# Reshaping a nanobody against a TlpA family reductase

The target is a TlpA family protein disulfide reductase from a Gemmatimonadota bacterium, and the binder is a nanobody.

Target sequence: MAAVLALATAPLAGQQVGSTATPITVTDLNGAEVRLDARAAGKPMLLEFWATWCEVCEALMPTVRAAHARFGQQVDFVGINVTVNESKARVARWVEREKPPYRVMYDARGVAVRAFEAPATSYVVIIDAAGVIRYTGIGEDQDLQAQLSKVVAR

Starting nanobody: QVQLVESGGGLVQAGGSLRLSCAASGRTDSIWFTGWFRQAPGKERDIVAAIWSRYGIPYYADSVKGRFTISRDNAKNTVYLQMNSLKPEDTAVYYCNAGAFDSTTGSVVDSWGQGTQVTVSS

The two are predicted to dock like this:
């Protein structure tokens, strides 16, 4: 009999860096199904979990726009609306006005929030072209260009 | 599927404190977000504070940071909003909200309490 040492890893909020991102199917604002699978696409992906009422998300937006200006041709930018205290109509009007750089998903079934264990709005996940999570972060002070540089060079 | 009951509102002088409670019942294990929103007369309902159930991460609107604290009592399925250094501008009806996965609709749904009045006199 071998004593199996259960190596307990200290839990961190959200998915661990180095783990494989589970491919998911979510819906956009029109109800169309969208497959989110960086490995199958062969292209890195940035996910942001957000809401129209999230002031931290608004403060992060200039950083997201700058990152998209530099990396948007090489990285799939996806904004996951968390759908709490939201409506499709409100989100659609917000998108029309603010013109965010990312593709907008309306995660009404909570698929992305559950799959990525999103711990809060402003949560960013960067997934490389092999489908591996390389970065997670929360807050307005995220250096997304530095993180994306590491992922695109791979 | 989730019922929310707020309590703890009332009249208080500026500089005072109140503690609001939001007791949840029903399918409470499906809740992943609990928030406090407020609505002053003639205004839109605005977020005040929230707590994410899975990891207990708090969120605060800028207008309340440093004065309000959100917390959770897992044994009572209750979320609290401790409101210190109250200002007349905090006068509003305060609503508890929970975001939960509803198996009936297959969707994330909001549940709302009926609200509790907070009035801060100058």
């Amino acid at each position: 009999m071998a004593a199996v040492l259960a190596l307990a890893t200290a839990p961190l909020a959200g998915q661990q860096v180095g783990s494989t991102a589970t491919p998911i199917t979510v819906t956009d604002l029109n109800g169309a199904e969208v497959r989110l699978d960086a490995r199958a696409a062969g292209k890195p992906m940035l996910l942001e979990f957000w809401a129209t009422w999230c002031e931290v998300c608004e403060a992060l937006m200039p950083t997201v726009r700058a990152a998209h200006a530099r990396f948007g041709q090489q990285v799939d930018f996806v904004g996951i609306n968390v759908t709490v205290n939201e409506s499709k109509a409100r989100v659609a009007r917000w998108v029309e006005r603010e013109k965010p750089p990312y593709r907008v998903m309306y995660d009404a079934r909570g698929v992305a929030v559950r799959a990525f264990e999103a711990p809060a709005t402003s949560y960013v996940v960067i997934i490389d072209a092999a489908g591996v999570i390389r970065y997670t972060g929360i807050g307005e002070d995220q250096d997304l260009q530095a993180q994306l540089s590491k992922v695109v060079a791979r | 599927q989730v019922q929310l009951v707020e309590s703890g509102g009332g009249l208080v002088q500026a500089g005072g404190s109140l503690r609001l409670s939001c007791a949840a019942s029903g399918r409470t294990d499906s809740i992943w977000f609990t928030g406090w929103f407020r609505q002053a007369p003639g205004k839109e309902r605005d977020i005040v504070a929230a707590i994410w159930s899975r990891y207990g991460i708090p969120y605060y609107a800028d207008s309340v940071k440093g004065r309000f604290t959100i917390s959770r009592d897992n044994a009572k399925n209750t979320v609290y909003l401790q409101m210190n250094s109250l200002k007349p501008e905090d006068t509003a009806v305060y609503y508890c909200n929970a975001g939960a996965f509803d198996s009936t609709t297959g969707s994330v749904v909001d549940s709302w309490g009926q609200g509790t009045q907070v009035t801060v006199s100058s």

The target site spans W53–V56, V82–N85, D107–R114 and E117–T121, with L12–G14 alongside. Numbering runs sequentially along each chain, without an antibody scheme. All structures, and the effects of every replacement, are computed rather than measured.

## Y55→M + F101→W

What happens when binder CDR2 and CDR3 change together? Predicted affinity decreases sharply. Methionine cannot reproduce Y55's hydrogen bonds to target G14 and E117, and tryptophan adds bulk where F101 meets target G110 and R114. No reliable complex emerges, and the cause is unresolved.

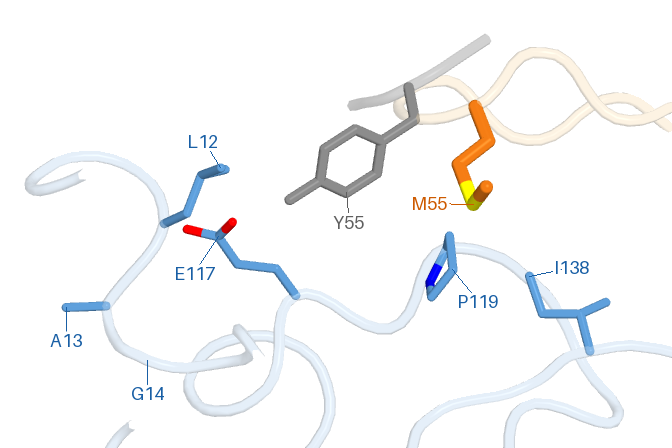
Y55→M near target G14, E117 and P119, with the old side chain gray, the new one orange and target residues blue. Dashes in these pictures mark polar contacts in a single prediction; some don't hold up in repeat predictions, and the text doesn't count them.

## F33→Y

Can this CDR1 ring take a hydroxyl? The variant is far inferior by the score, with no dependable placement. F33 lies against target W53 and V84, a nonpolar setting that probably suits an added polar group poorly.

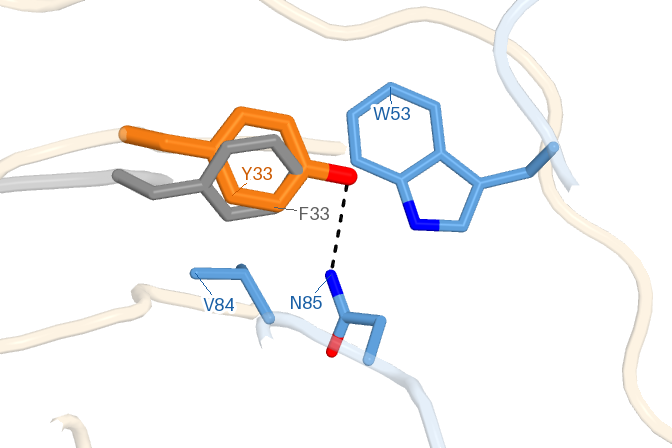
F33→Y beside target W53, V84 and N85.

## Y59→F + S107→F

How do phenylalanines fare at these binder positions? They are predicted to impair binding severely, leaving the complex uncertain. Phenylalanine lacks the hydroxyl of Y59, which hydrogen-bonds to the target backbone at W53 and E55. It is also much larger than S107, which only grazes target A108 and R109. Either change could matter.

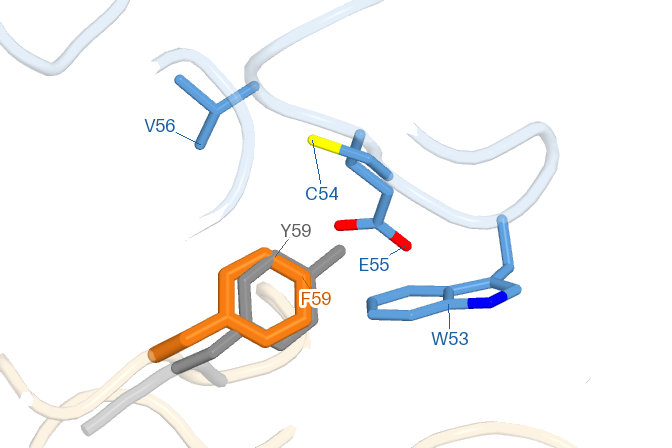
Y59→F beside target W53, C54, E55 and V56.

## N97→V + G106→E

What does this CDR3 pair do? It is predicted to improve binding and becomes the current lead. E106 keeps glycine's backbone hydrogen bond to target R109 and adds a salt bridge, while V97 gives up a faint contact with target V84. Charge pairing may help, though neither replacement is isolated.

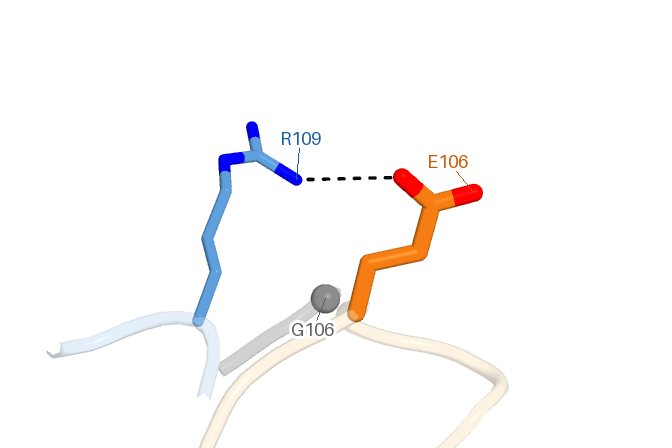
G106→E beside target R109.

## W52→F

How does a smaller CDR2 ring fare? Predicted affinity increases, making this the current lead. Tryptophan contacts target P119, A120 and T121; phenylalanine keeps A120 and T121 and reaches target W53. Binder W32 also gains contact with target A118, suggesting a closer fit.

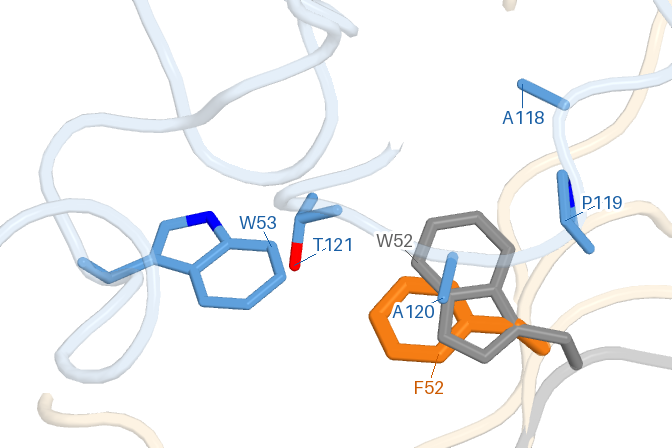
W52→F among target W53 and A118–T121.

## F101→W + E106→F

What follows from more aromatic bulk in CDR3? The variant is predicted to diminish binding. W101 adds target R109 to the existing R114 contact. F106 only brushes R109, as does E106 in the current lead, so the earlier salt bridge is not a constant feature. Binder W32 loses target A118 and F52 loses target W53, which may outweigh the gain.

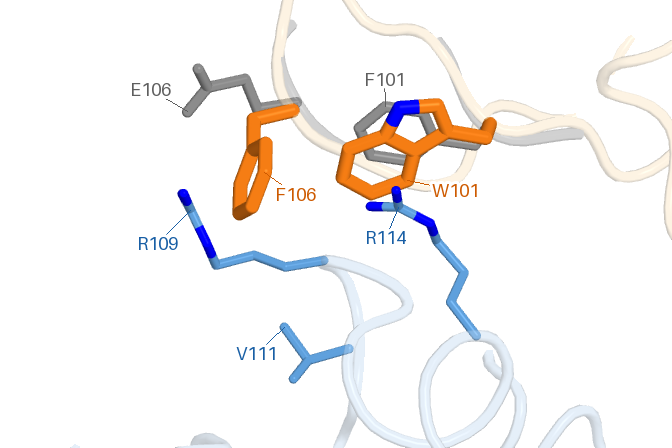
F101→W + E106→F near target R109 and R114.

## S53→I + Y55→F

What if these CDR2 residues lose their hydroxyls? Predicted affinity is essentially unchanged, and the current lead stays. I53 loses serine's light touch on target A118 and P119. F55 still rests against P119 but lacks the hydrogen bond Y55 now makes to target Q15, suggesting that bond is dispensable.

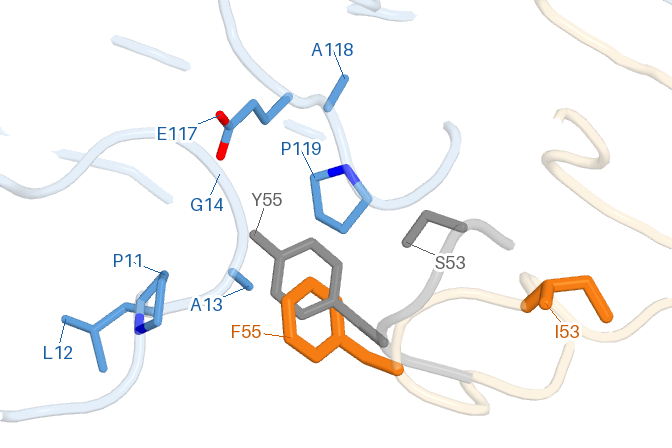
S53→I + Y55→F near target G14, E117, A118 and P119.

## F33→Y

How does this replacement behave in the current lead? It is again predicted to impair binding severely, with no reliable arrangement. The ring's fit against target W53 and V84 appears intolerant of a hydroxyl in both backgrounds.

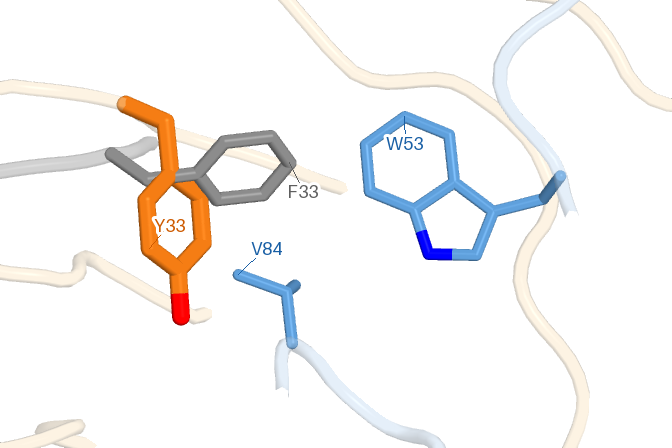
F33→Y beside target W53 and V84.

## S53→M + F101→Q

What do flexible side chains do here? Predicted affinity decreases steeply, and no trustworthy complex forms. Methionine might crowd target A118 and P119, which binder S53 only skims, while glutamine removes the ring lying against target R114. Their separate effects are unknown.

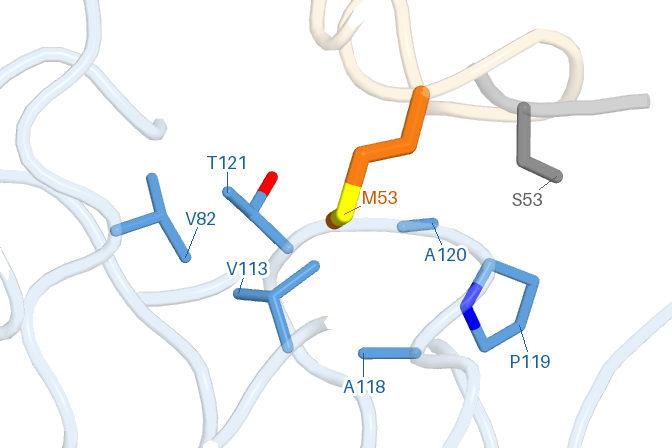
S53→M near target V82, V113 and A118–T121.

## F52→H

Can a polar ring serve at binder position 52? It is far inferior by the score. H52 hydrogen-bonds to the target's A118 backbone and touches P119, but abandons phenylalanine's contacts with target W53, A120 and T121. Binder Y59 also loses its hydrogen bond to target W53. Nonpolar contact seems more valuable here than the new bond.

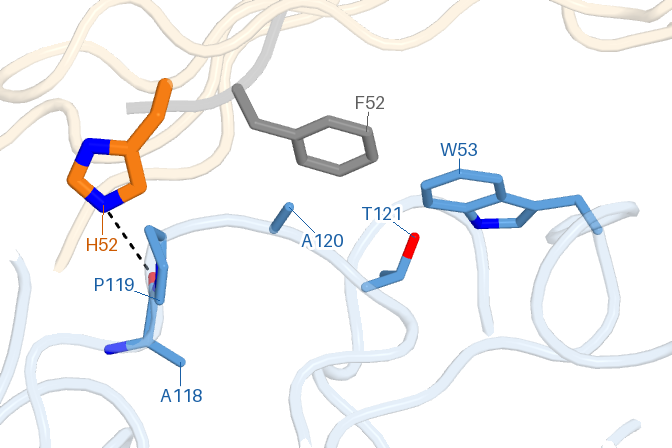
F52→H among target W53 and A118–T121.

## E106→G + D110→N

What happens without these CDR3 acids? The pair is predicted to diminish binding. Position 106 stays marginal to target R109. N110 hydrogen-bonds to the target's T83 backbone, replacing aspartate's V84 contact and N85 backbone bond. That shift may contribute, as may binder W32 losing target A118.

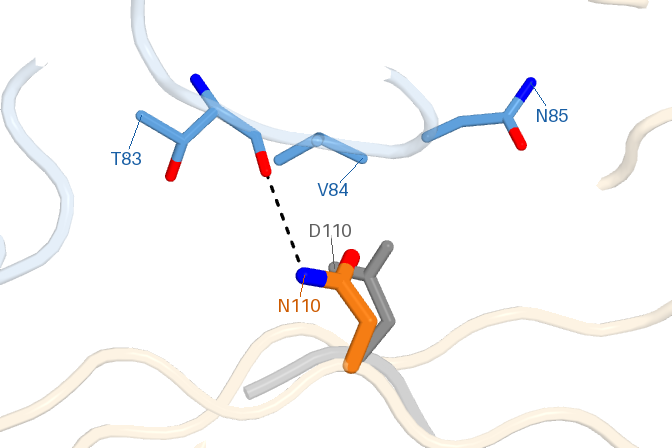
D110→N beside target T83, V84 and N85.

## Y59→N

Can a small polar residue stand in for this tyrosine? Predicted affinity decreases greatly. N59 only grazes target C54 and V56 and loses the hydrogen bonds to the W53 and E55 backbone. Binder D62 also loses target E55. Asparagine is probably too short to do tyrosine's job.

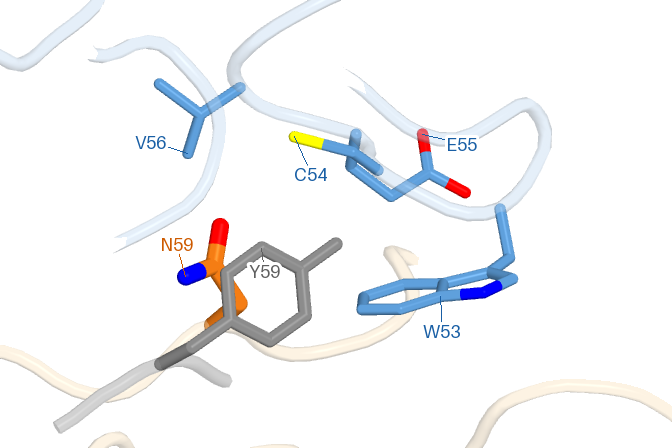
Y59→N beside target W53–V56.

## Y55→H

How does histidine fare at binder position 55? It is comparable to the current lead by the score. The hydrogen bond to target Q15 disappears while contact with P119 persists, much as with phenylalanine.

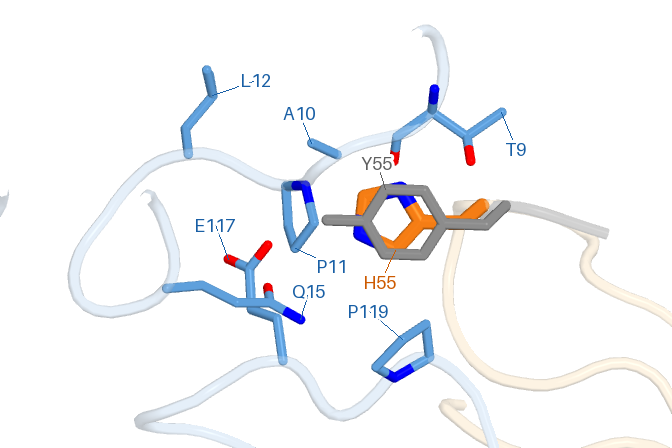
Y55→H near target L12, Q15, E117 and P119.

## Y55→L

Does this position need a ring? Predicted affinity holds about steady with leucine, and the current lead remains. L55 also forgoes target Q15 and leans on P119, so covering that proline may suffice.

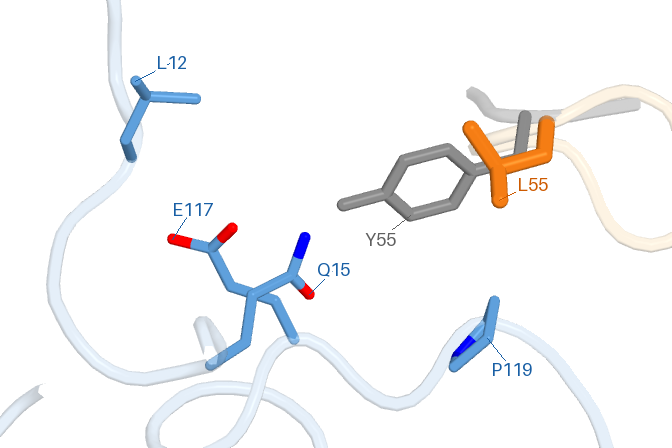
Y55→L near target L12, Q15, E117 and P119.

## F33→Y + R54→A

What does pairing these CDR1 and CDR2 replacements do? The variant is far inferior by the score and has no reliable placement. Alanine removes binder R54's salt bridge to target E117. However, Y33 alone, facing target W53 and V84, gives a similar outcome, so the bridge's value remains unknown.

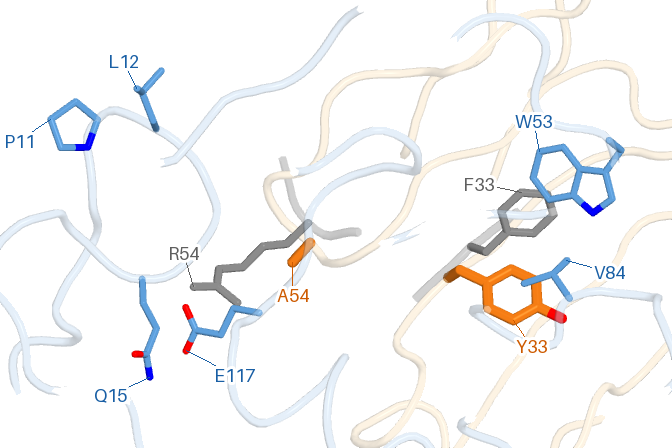
F33→Y + R54→A near target W53, V84 and E117.

## F101→E + D110→W

What if CDR3 trades an aromatic for an acid, and vice versa? Predicted affinity stays about level, so neither is kept. E101 retains contact with target R114 and adds a salt bridge. W110 covers target T83 and V84 but loses the N85 backbone bond, while binder W32 loses target V82 and A118. Gains and losses may cancel.

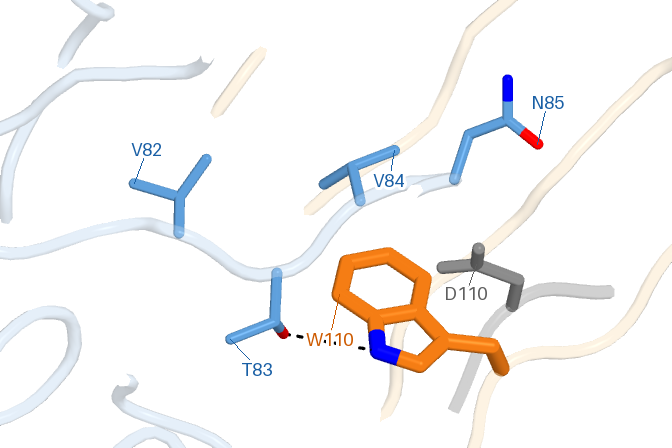
D110→W beside target V82–N85.

## P58→L + G99→Y

What do larger residues bring to these CDR2 and CDR3 positions? They are predicted to boost binding greatly, and the variant becomes the current lead. Where glycine scarcely reaches target V84, Y99 lies against it and hydrogen-bonds to the N85 backbone. Position 58 makes no lasting target contact before or after. Y99 is the likelier contributor, although leucine could act through loop shape.

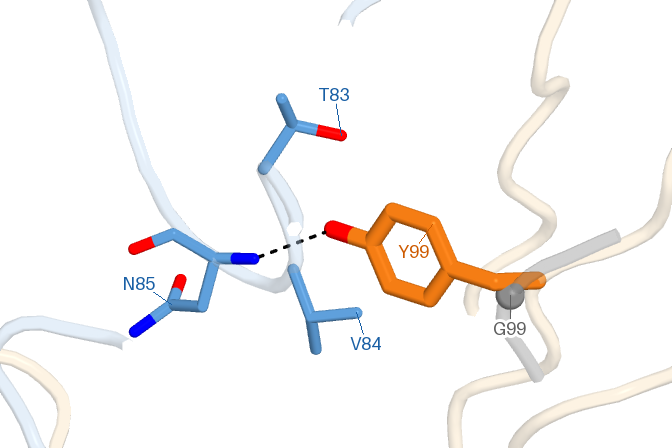
G99→Y beside target T83, V84 and N85.

## The resulting nanobody

The best design carries W52→F + P58→L + N97→V + G99→Y + G106→E. It is far superior to the start by the score, with a confidently predicted interface.

Final sequence: QVQLVESGGGLVQAGGSLRLSCAASGRTDSIWFTGWFRQAPGKERDIVAAIFSRYGILYYADSVKGRFTISRDNAKNTVYLQMNSLKPEDTAVYYCVAYAFDSTTESVVDSWGQGTQVTVSS

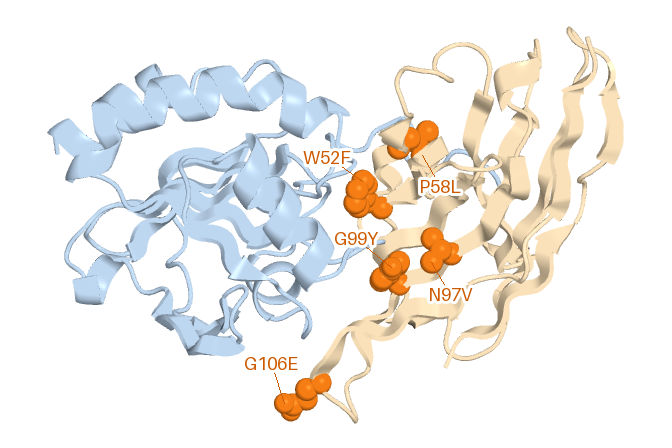
The final complex, with the target pale blue, the binder pale orange and changed side chains as orange spheres.

## What this target wants

The predictions favor nonpolar rings around target W53, V84 and P119–T121. Binder position 33 prefers phenylalanine to tyrosine, and position 52 prefers it to tryptophan or histidine. Binder W32 covers target V82, V84 and V113, though it is never varied.

Tyrosine is favored where it reaches the target backbone: binder Y59 at W53 and E55, and probably Y99 at N85. Binder position 55 accepts several side chains against target P119. Acids near target R109 and R114, and binder R54 opposite target E117, are compatible with the site, but their individual value is unproven.

The predictions argue most clearly against adding a hydroxyl at binder position 33, putting histidine at 52, or shortening Y59.